The target was the DUF5655 domain-containing protein from Marinifilaceae.

Target sequence: MPWTCPNCKRILPGPNQYHSCYITDKETHIKKMGDHVIDTFTLLEEYVNTFENIEILYLKTCIQFKIGANFLSVYPKKDRLVLEYQLHQEEDVFPVIFCKRISKNRVLHRLVIAEPDDFDEQIKDWIKAAYWTVRKK

Starting nanobody, numbered sequentially along the chain: EVQLQESGGGLVQAGGSLRLSCAASGRTSDIFGMGWFRQAPGKEREFVAEIYLKRGLTYYADSVKGRFTISRDNAKNTVYLQMNSLKPEDTAVYYCAAGYSFSPEYSYWGQGTQVTVSS

Predicted starting complex, target first:
């Protein structure tokens, strides 16, 4: 049964699931990344920062982009980024590696990108759709 | 709940091979990825290999690239780690781990299987 942590708002398998709400900084995450991953994250960050009223929260294992609520989580690794976001409908096409309906109105997605060329128009469109899915009017 | 059971560890000469298995049981439809970590005495647990189950994408630590291969059998809910060209430095307890569908962090861990590589 999915559970949303009241502190960090991450979606987890259940309420006693181990995770860290520990807040850190951008530099700590940059140290985990290889050079191509840093370049890829930079492109993603530049794109998301064109959206209105963005807040960024650096947790121990992920970077959250918020418009009040979290619309995109980025899990940096040495050789890749794992992106996690919610849409109203399932969009299960490459490079999506995971889809799961979590409520009537929300489907959780994850995908993997590793280098700047992976950050294409399709991924940008999904991030923008996730922003509007979460943004309240 | 998910339970993970490793097998296939043992003693092997340097240059030899072993194949580890990790069978998942329980609510396996919620597993998005599985991987292997290892821990030598007095050292921190380190990443070895990972596979995302939906598309079969694989990732490896630099120290094992070209020697180890992670693979899956989704029908058996099992992942394998084929370890070739083993070195004494590969000696460790090897742990299987699984990421639950609502977190890309590893939430489930096996009990571990010992791999010992003698020179």
């Amino acid at each position: 049964m999915p559970w949303t942590c009241p502190n960090c708002k991450r979606i987890l398998p259940g309420p006693n699931q181990y995770h860290s709400c520990y807040i850190t900084d951008k530099e700590t995450h940059i140290k985990k990344m290889g050079d191509h991953v840093i370049d890829t994250f930079t492109l993603l960050e530049e794109y998301v920062n064109t959206f209105e009223n963005i807040e960024i929260l650096y947790l121990k294992t992920c970077i959250q982009f918020k418009i009040g609520a979290n619309f995109l989580s980025v899990y940096p690794k040495k050789d890749r980024l794992v992106l996690e976001y919610q849409l109203h409908q399932e969009e299960d096409v490459f490079p999506v590696i995971f889809c799961k309906r979590i409520s009537k109105n929300r489907v959780l997605h994850r995908l993997v990108i590793a280098e700047p060329d992976d950050f294409d128009e399709q991924i940008k469109d999904w991030i923008k759709a996730a922003y509007w899915t979460v943004r309240k009017k | 709940e998910v339970q993970l059971q490793e097998s296939g560890g043992g003693l092997v000469q340097a240059g030899g091979s072993l194949r580890l298995s990790c069978a998942a049981s329980g609510r396996t439809s919620d597993i998005f990825g599985m991987g292997w970590f290892r821990q030598a005495p007095g050292k921190e647990r380190e990443f070895v290999a990972e596979i995302y189950l939906k598309r079969g994408l694989t990732y490896y630590a630099d120290s094992v690239k070209g020697r180890f291969t992670i693979s899956r059998d989704n029908a058996k809910n099992t992942v394998y780690l084929q370890m070739n060209s083993l070195k004494p430095e590969d000696t460790a307890v090897y742990y299987c781990a699984a990421g639950y569908s609502f977190s890309p962090e590893y939430s489930y861990w096996g009990q571990g299987t010992q791999v010992t590589v003698s020179s």

Every structure and outcome described here reflects how a predictive model saw the interface, and none was measured in a laboratory.

## Mutant 1: F102A

The CDR3 edit F102A was predicted to be harmless, but no improvement. The binder's Phe102 had rested against target Pro2, Ile11, Lys100 and Ile102, whereas alanine only grazed target Arg110. The contacts did not explain why losing the ring cost so little. The starting design remained the current lead.

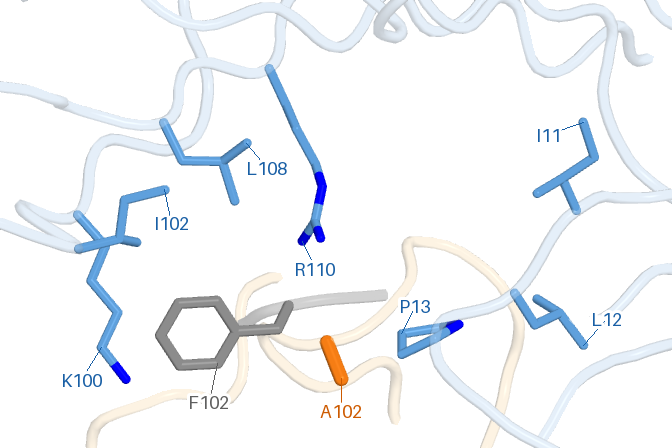
F102A near target Ile11, Lys100, Ile102 and Arg110, with the old side chain gray, the new one orange and target residues blue. Throughout, dashed lines are the polar contacts of just the one model drawn; a bond that most other predictions lack is treated as absent in the text.

## Mutant 2: S101Q

S101Q, also in CDR3, was predicted to boost binding. Serine had touched target Phe98 and hydrogen-bonded through its backbone to target Arg110; glutamine only brushed them. However, the nanobody shifted, bringing its Phe47 against target Asp79 and Arg80, while its Tyr52 and Tyr59 lost contacts with Arg80. The benefit may have come from this repositioning. The edit was kept.

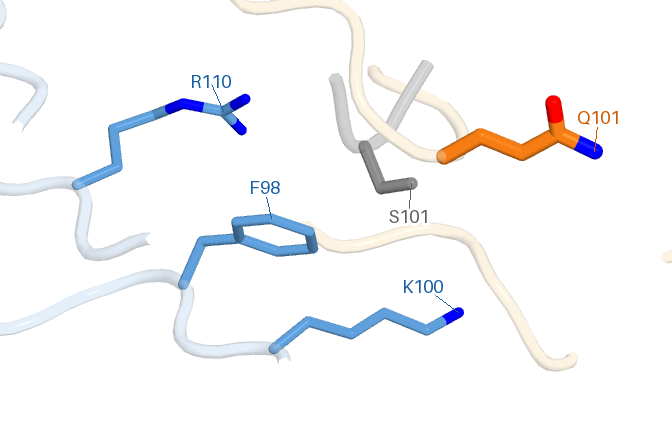
S101Q beside target Phe98, Lys100 and Arg110.

## Mutant 3: E50Q/F102D

E50Q/F102D, spanning CDR2 and CDR3, was computed to be highly unfavorable and was dropped. The model could not place this mutant reliably. Glutamine removed the charge behind binder Glu50's salt bridge to target Arg80, while aspartate put a charge where the binder's ring had met target Phe98, Ile102 and Leu108. Either change could have been responsible.

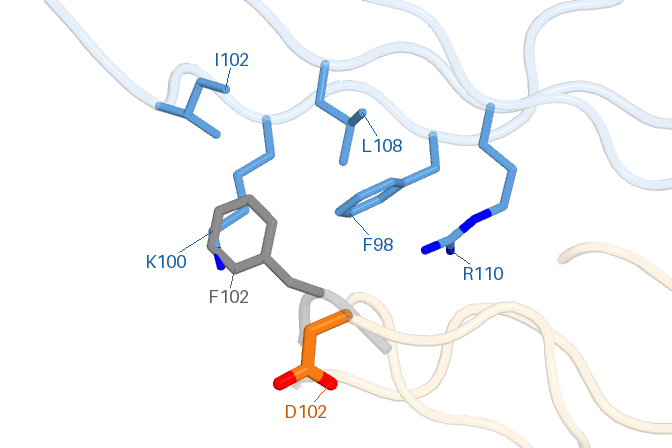
F102D with target Phe98, Lys100, Ile102 and Leu108.

## Mutant 4: Y59K

With Y59K in CDR2, the nanobody was far less likely to bind, by the model. Tyrosine had lain against target Val112, and lysine reached both Val112 and Ala114, so contact itself survived. A flexible, charged chain was probably a poor substitute for a ring on this nonpolar patch. The current lead kept Tyr59.

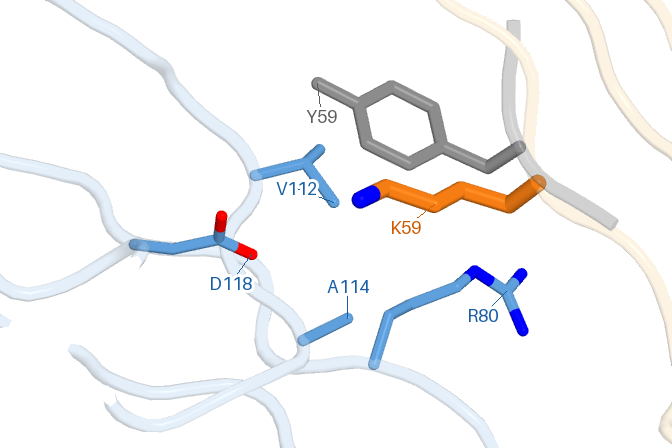
Y59K near target Arg80, Val112 and Ala114.

## Mutant 5: Y100L/F102W

The CDR3 pair Y100L/F102W was expected to help. Binder Tyr100 had lacked a steady partner, whereas leucine met target Pro13. Tryptophan preserved phenylalanine's contacts with target Phe98, Lys100, Ile102 and Leu108 and extended to Pro2 and Pro13. Broader nonpolar coverage was a plausible cause, although neither edit was tested alone. Both joined S101Q in the current lead.

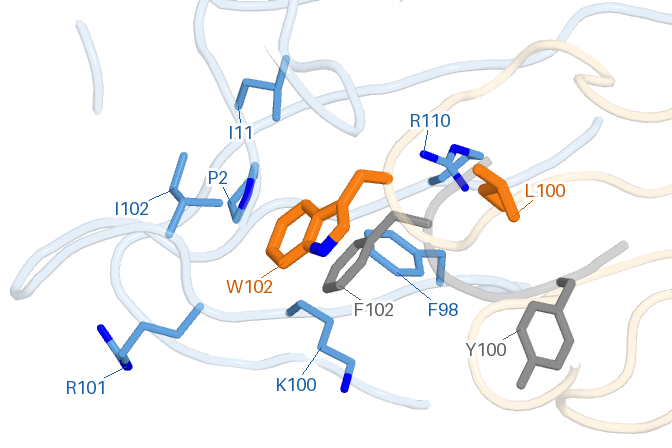
Y100L/F102W with target Pro2, Ile11, Phe98, Lys100 and Ile102.

## Mutant 6: R55K/Y106R

R55K in CDR2 with Y106R in CDR3 was predicted to diminish binding sharply, and no dependable complex emerged. Binder Arg55 had formed a salt bridge with target Asp92 and hydrogen bonds to the backbone of Asp92 and Val96. Lysine kept the charge but offered fewer hydrogen-bond donors. Binder Tyr106 had skimmed target Arg80, so arginine there may have been repelled. The pair was discarded.

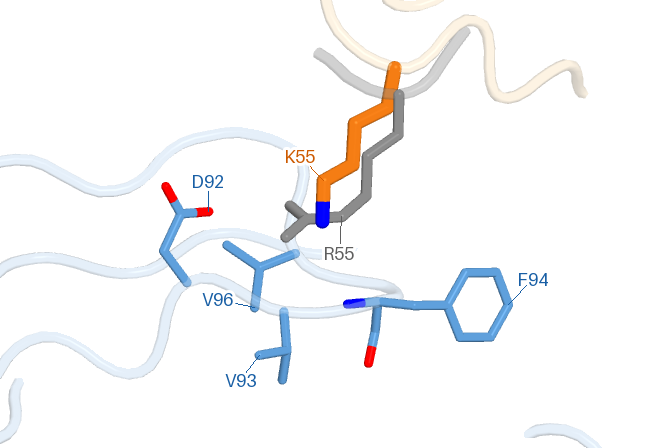
R55K overlaid on the earlier design's pose, beside target Asp92, Val93, Phe94 and Val96.

## Mutant 7: Y59A

Y59A was expected to hurt badly. Trimming this CDR2 side chain to a methyl group removed its packing against target Val112 and left only a glancing contact with target Arg80. A new contact between binder Leu57 and target Ile97 apparently could not compensate. As with lysine, the result suggested that the ring mattered, and tyrosine stayed.

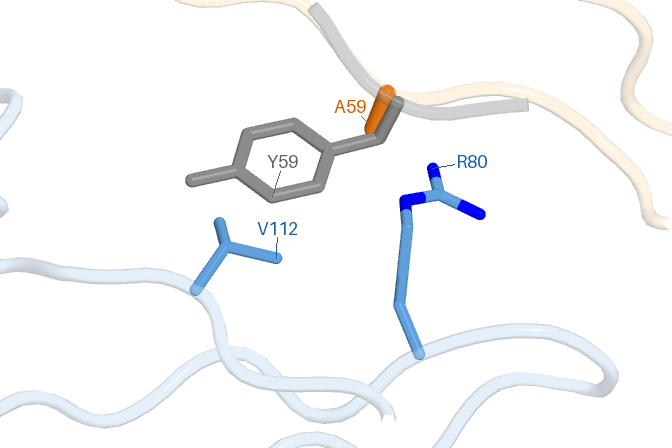
Y59A beside target Arg80 and Val112.

## Mutant 8: Y52L/L100M

Y52L/L100M was predicted to be very harmful and was not retained. In the current lead, CDR2 Tyr52 had covered target Ile97 and Val112, and CDR3 Leu100 had touched target Pro13. The mutant's placement was too uncertain to assign contacts. Both replacements were hydrophobic, suggesting that shape mattered at one or both positions.

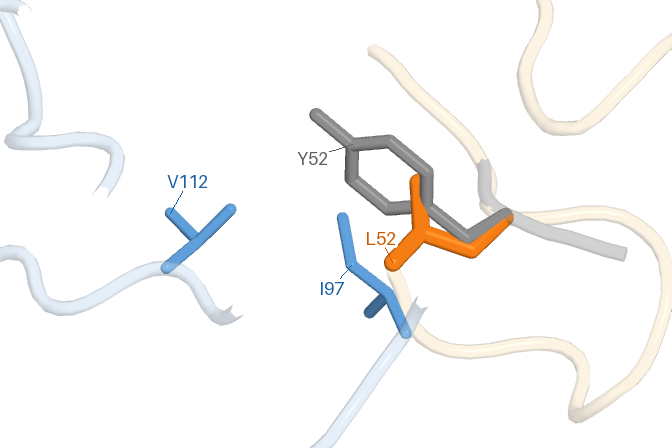
Y52L superimposed on the earlier design's pose, with target Ile97 and Val112.

## Mutant 9: Y59L/Y106E

Y59L/Y106E was computed to be strongly unfavorable, with no trustworthy binding arrangement. Leucine replaced the flat CDR2 ring on target Val112 with a branched chain. Glutamate in CDR3 might in principle have attracted target Arg80, but no benefit was evident. Loss of the binder's Tyr59 ring fitted the earlier results, though Y106E could also have contributed. Neither edit was kept.

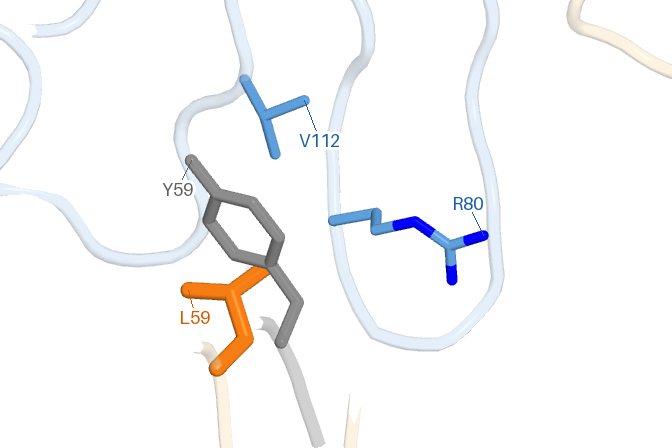
Y59L near target Arg80 and Val112.

## Mutant 10: F32L/P104I

F32L in CDR1 with P104I in CDR3 made the nanobody more likely to bind, by the model. Leucine kept phenylalanine's contact with target Ile97 and traded Arg110 for Phe98. Isoleucine met target Tyr75, Glu84 and Arg110, as proline had.

Elsewhere, binder Tyr59 gained a hydrogen bond to the target's Val112 backbone, a backbone hydrogen bond to target Arg110 passed from binder Trp102 to Ser103, and binder Leu100 left target Pro13. Removing proline's constraint may have let the loop settle differently, but the edits' effects could not be separated. Both were carried forward.

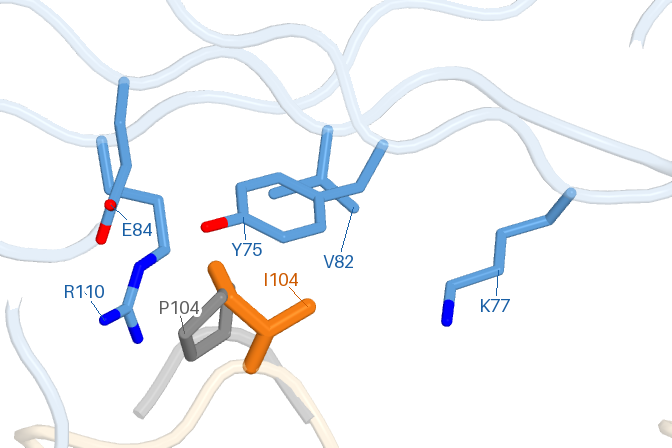
P104I among target Tyr75, Lys77, Val82, Glu84 and Arg110.

## Mutant 11: L32F/Q101S

L32F/Q101S, which restored two starting residues, was predicted to diminish binding greatly. Phenylalanine only grazed target Ile97 and Arg110, where leucine had nestled against Ile97 and Phe98. Serine matched glutamine's contacts with target Phe98 and Arg110, but binder Ser103 lost its hold on target Pro13 and Arg110. The reversions thus seemed to disturb neighboring residues too, and the current lead stood.

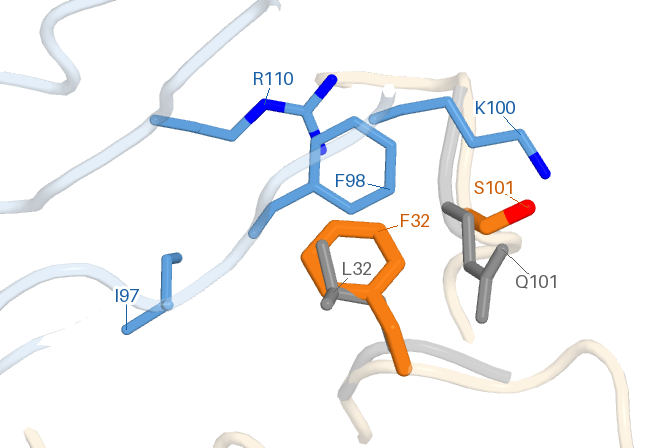
L32F/Q101S with target Ile97, Phe98, Lys100 and Arg110.

## Mutant 12: Y52I/R55Y

The CDR2 pair Y52I/R55Y was expected to hurt severely. Isoleucine still reached target Ile97 but not Val112. The new Tyr55 lay against target Phe94 and Pro95 and hydrogen-bonded to the Phe94 backbone, yet, being neutral, could not replace arginine's salt bridge to target Asp92. Reduced packing, lost charge pairing or both probably contributed. The mutant was set aside.

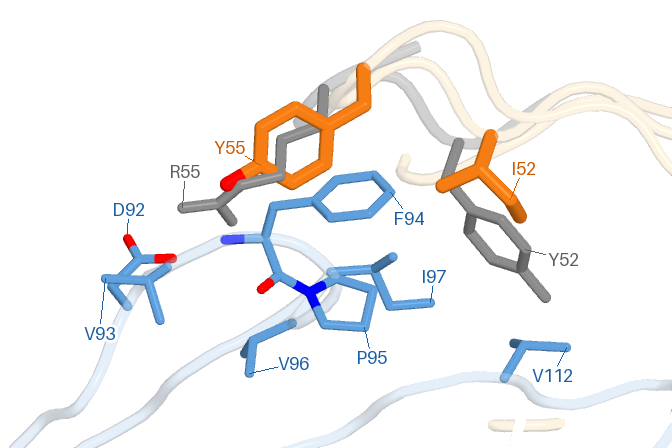
Y52I/R55Y near target Asp92, Phe94, Pro95, Ile97 and Val112.

## Mutant 13: L57R

L57R, also in CDR2, was predicted to be harmful. Leucine had contacted target Phe94 and Pro95, whereas arginine retained only Phe94. A compact hydrophobic side chain probably suited this nonpolar stretch of loop better than a long, charged one. Leu57 stayed in the binder.

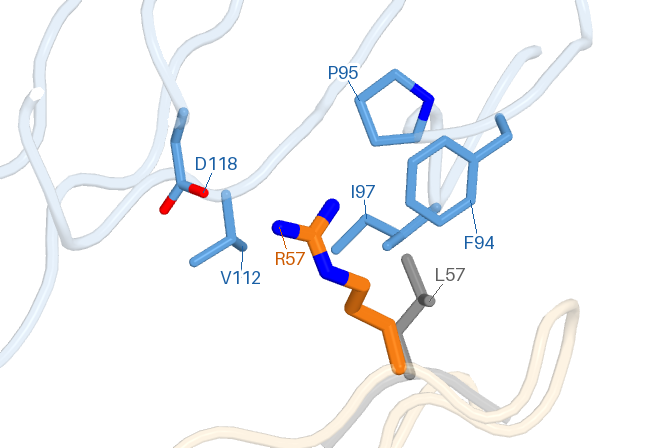
L57R beside target Phe94, Pro95 and Ile97.

## Mutant 14: Y59G/I104E

Y59G/I104E left the nanobody much less likely to bind, by the model, and no reliable complex was found. Glycine removed the CDR2 side chain that had covered and hydrogen-bonded to target Val112. Glutamate placed a negative charge where CDR3 had met target Tyr75, Arg110 and the likewise negative Glu84. Either edit could explain the result, and both were dropped.

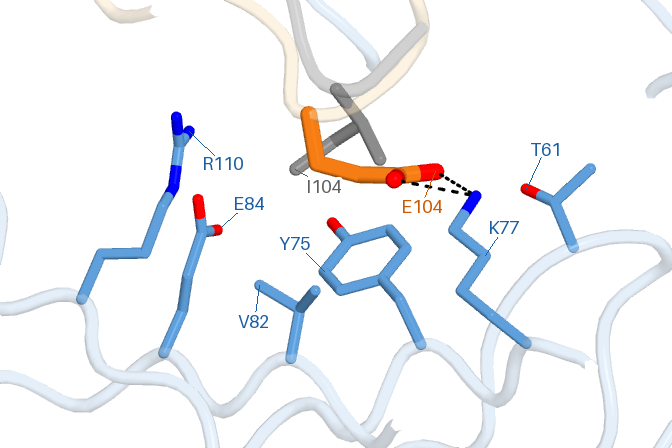
I104E among target Tyr75, Lys77, Glu84 and Arg110.

## Mutant 15: Y52E/R55K

Y52E/R55K was computed to be very unfavorable, and its binding geometry remained uncertain. Glutamate replaced the CDR2 ring on target Ile97 and Val112, where burying a charge would probably be costly. Lysine was the more conservative change, preserving the positive charge opposite target Asp92. The current lead was unchanged.

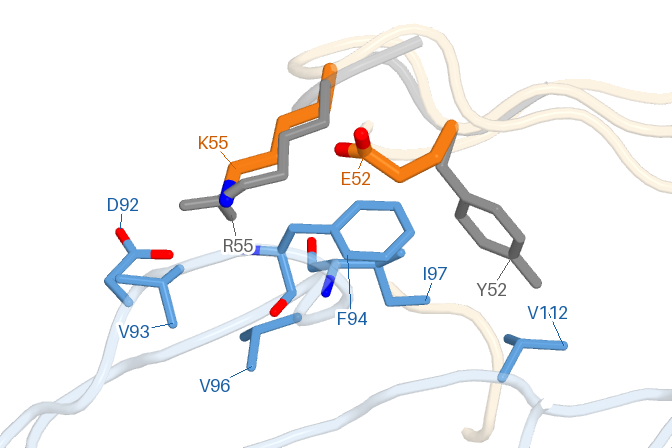
Y52E/R55K overlaid on the earlier design's pose, with target Asp92, Val96, Ile97 and Val112.

## Mutant 16: R55K/Y59F

R55K/Y59F was predicted to leave binding about the same and was not adopted. Lysine preserved the salt bridge to target Asp92 and the hydrogen bond to the Val96 backbone. Phenylalanine lost tyrosine's hydrogen bond but lay against target Arg80, Val112, Ile113 and Ala114. This suggested that the ring at binder position 59 mattered more than its hydroxyl. It also made Y106R and Y52E the likelier causes of the earlier losses involving R55K.

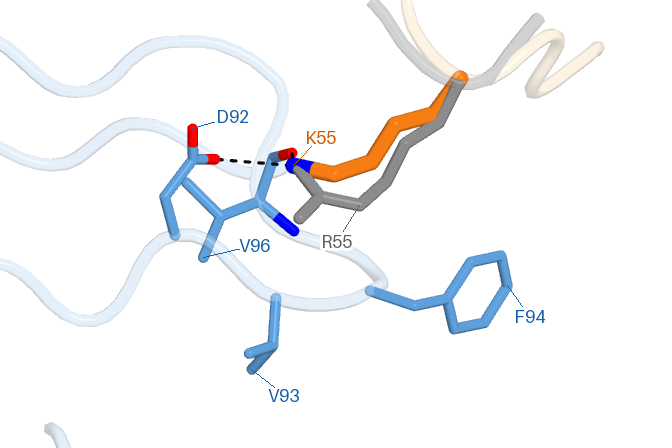
R55K beside target Asp92, Val93, Phe94 and Val96.

## What the predictions favored

The best design was mutant 10, which carried F32L/Y100L/S101Q/F102W/P104I. It had a confidently modelled interface and was predicted to be far more likely to bind than the starting nanobody.

Final sequence: EVQLQESGGGLVQAGGSLRLSCAASGRTSDILGMGWFRQAPGKEREFVAEIYLKRGLTYYADSVKGRFTISRDNAKNTVYLQMNSLKPEDTAVYYCAAGLQWSIEYSYWGQGTQVTVSS

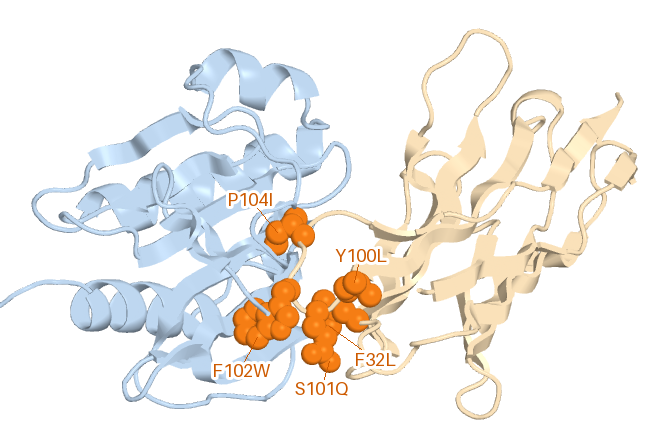
The final complex, with the target pale blue, the binder pale orange and side chains that differ from the start as orange spheres.

In CDR1 and CDR3, the predictions favored largely hydrophobic coverage: binder Leu32 on target Ile97 and Phe98, Trp102 across the target patch around Pro13, Phe98 and Leu108, and Ile104 against target Tyr75. These residues and Leu100 arrived in pairs, so their individual worth remained unresolved, and alanine had been tolerated at position 102 in the starting design. Only Gln101 was predicted to help on its own.

In CDR2, the model preferred an aromatic ring at position 59 against target Val112 and nonpolar Leu57 against target Phe94 and Pro95. Paired edits also supported, less directly, keeping Tyr52 on target Ile97 and Val112, a positive residue at position 55 opposite target Asp92, and acidic Glu50 opposite target Arg80.

The predictions argued against removing the CDR2 rings, breaking those salt bridges, or putting a positive charge at binder position 57 or 59. Charges at binder positions 52, 102, 104 and 106 also looked best avoided, although each was tried only alongside another edit.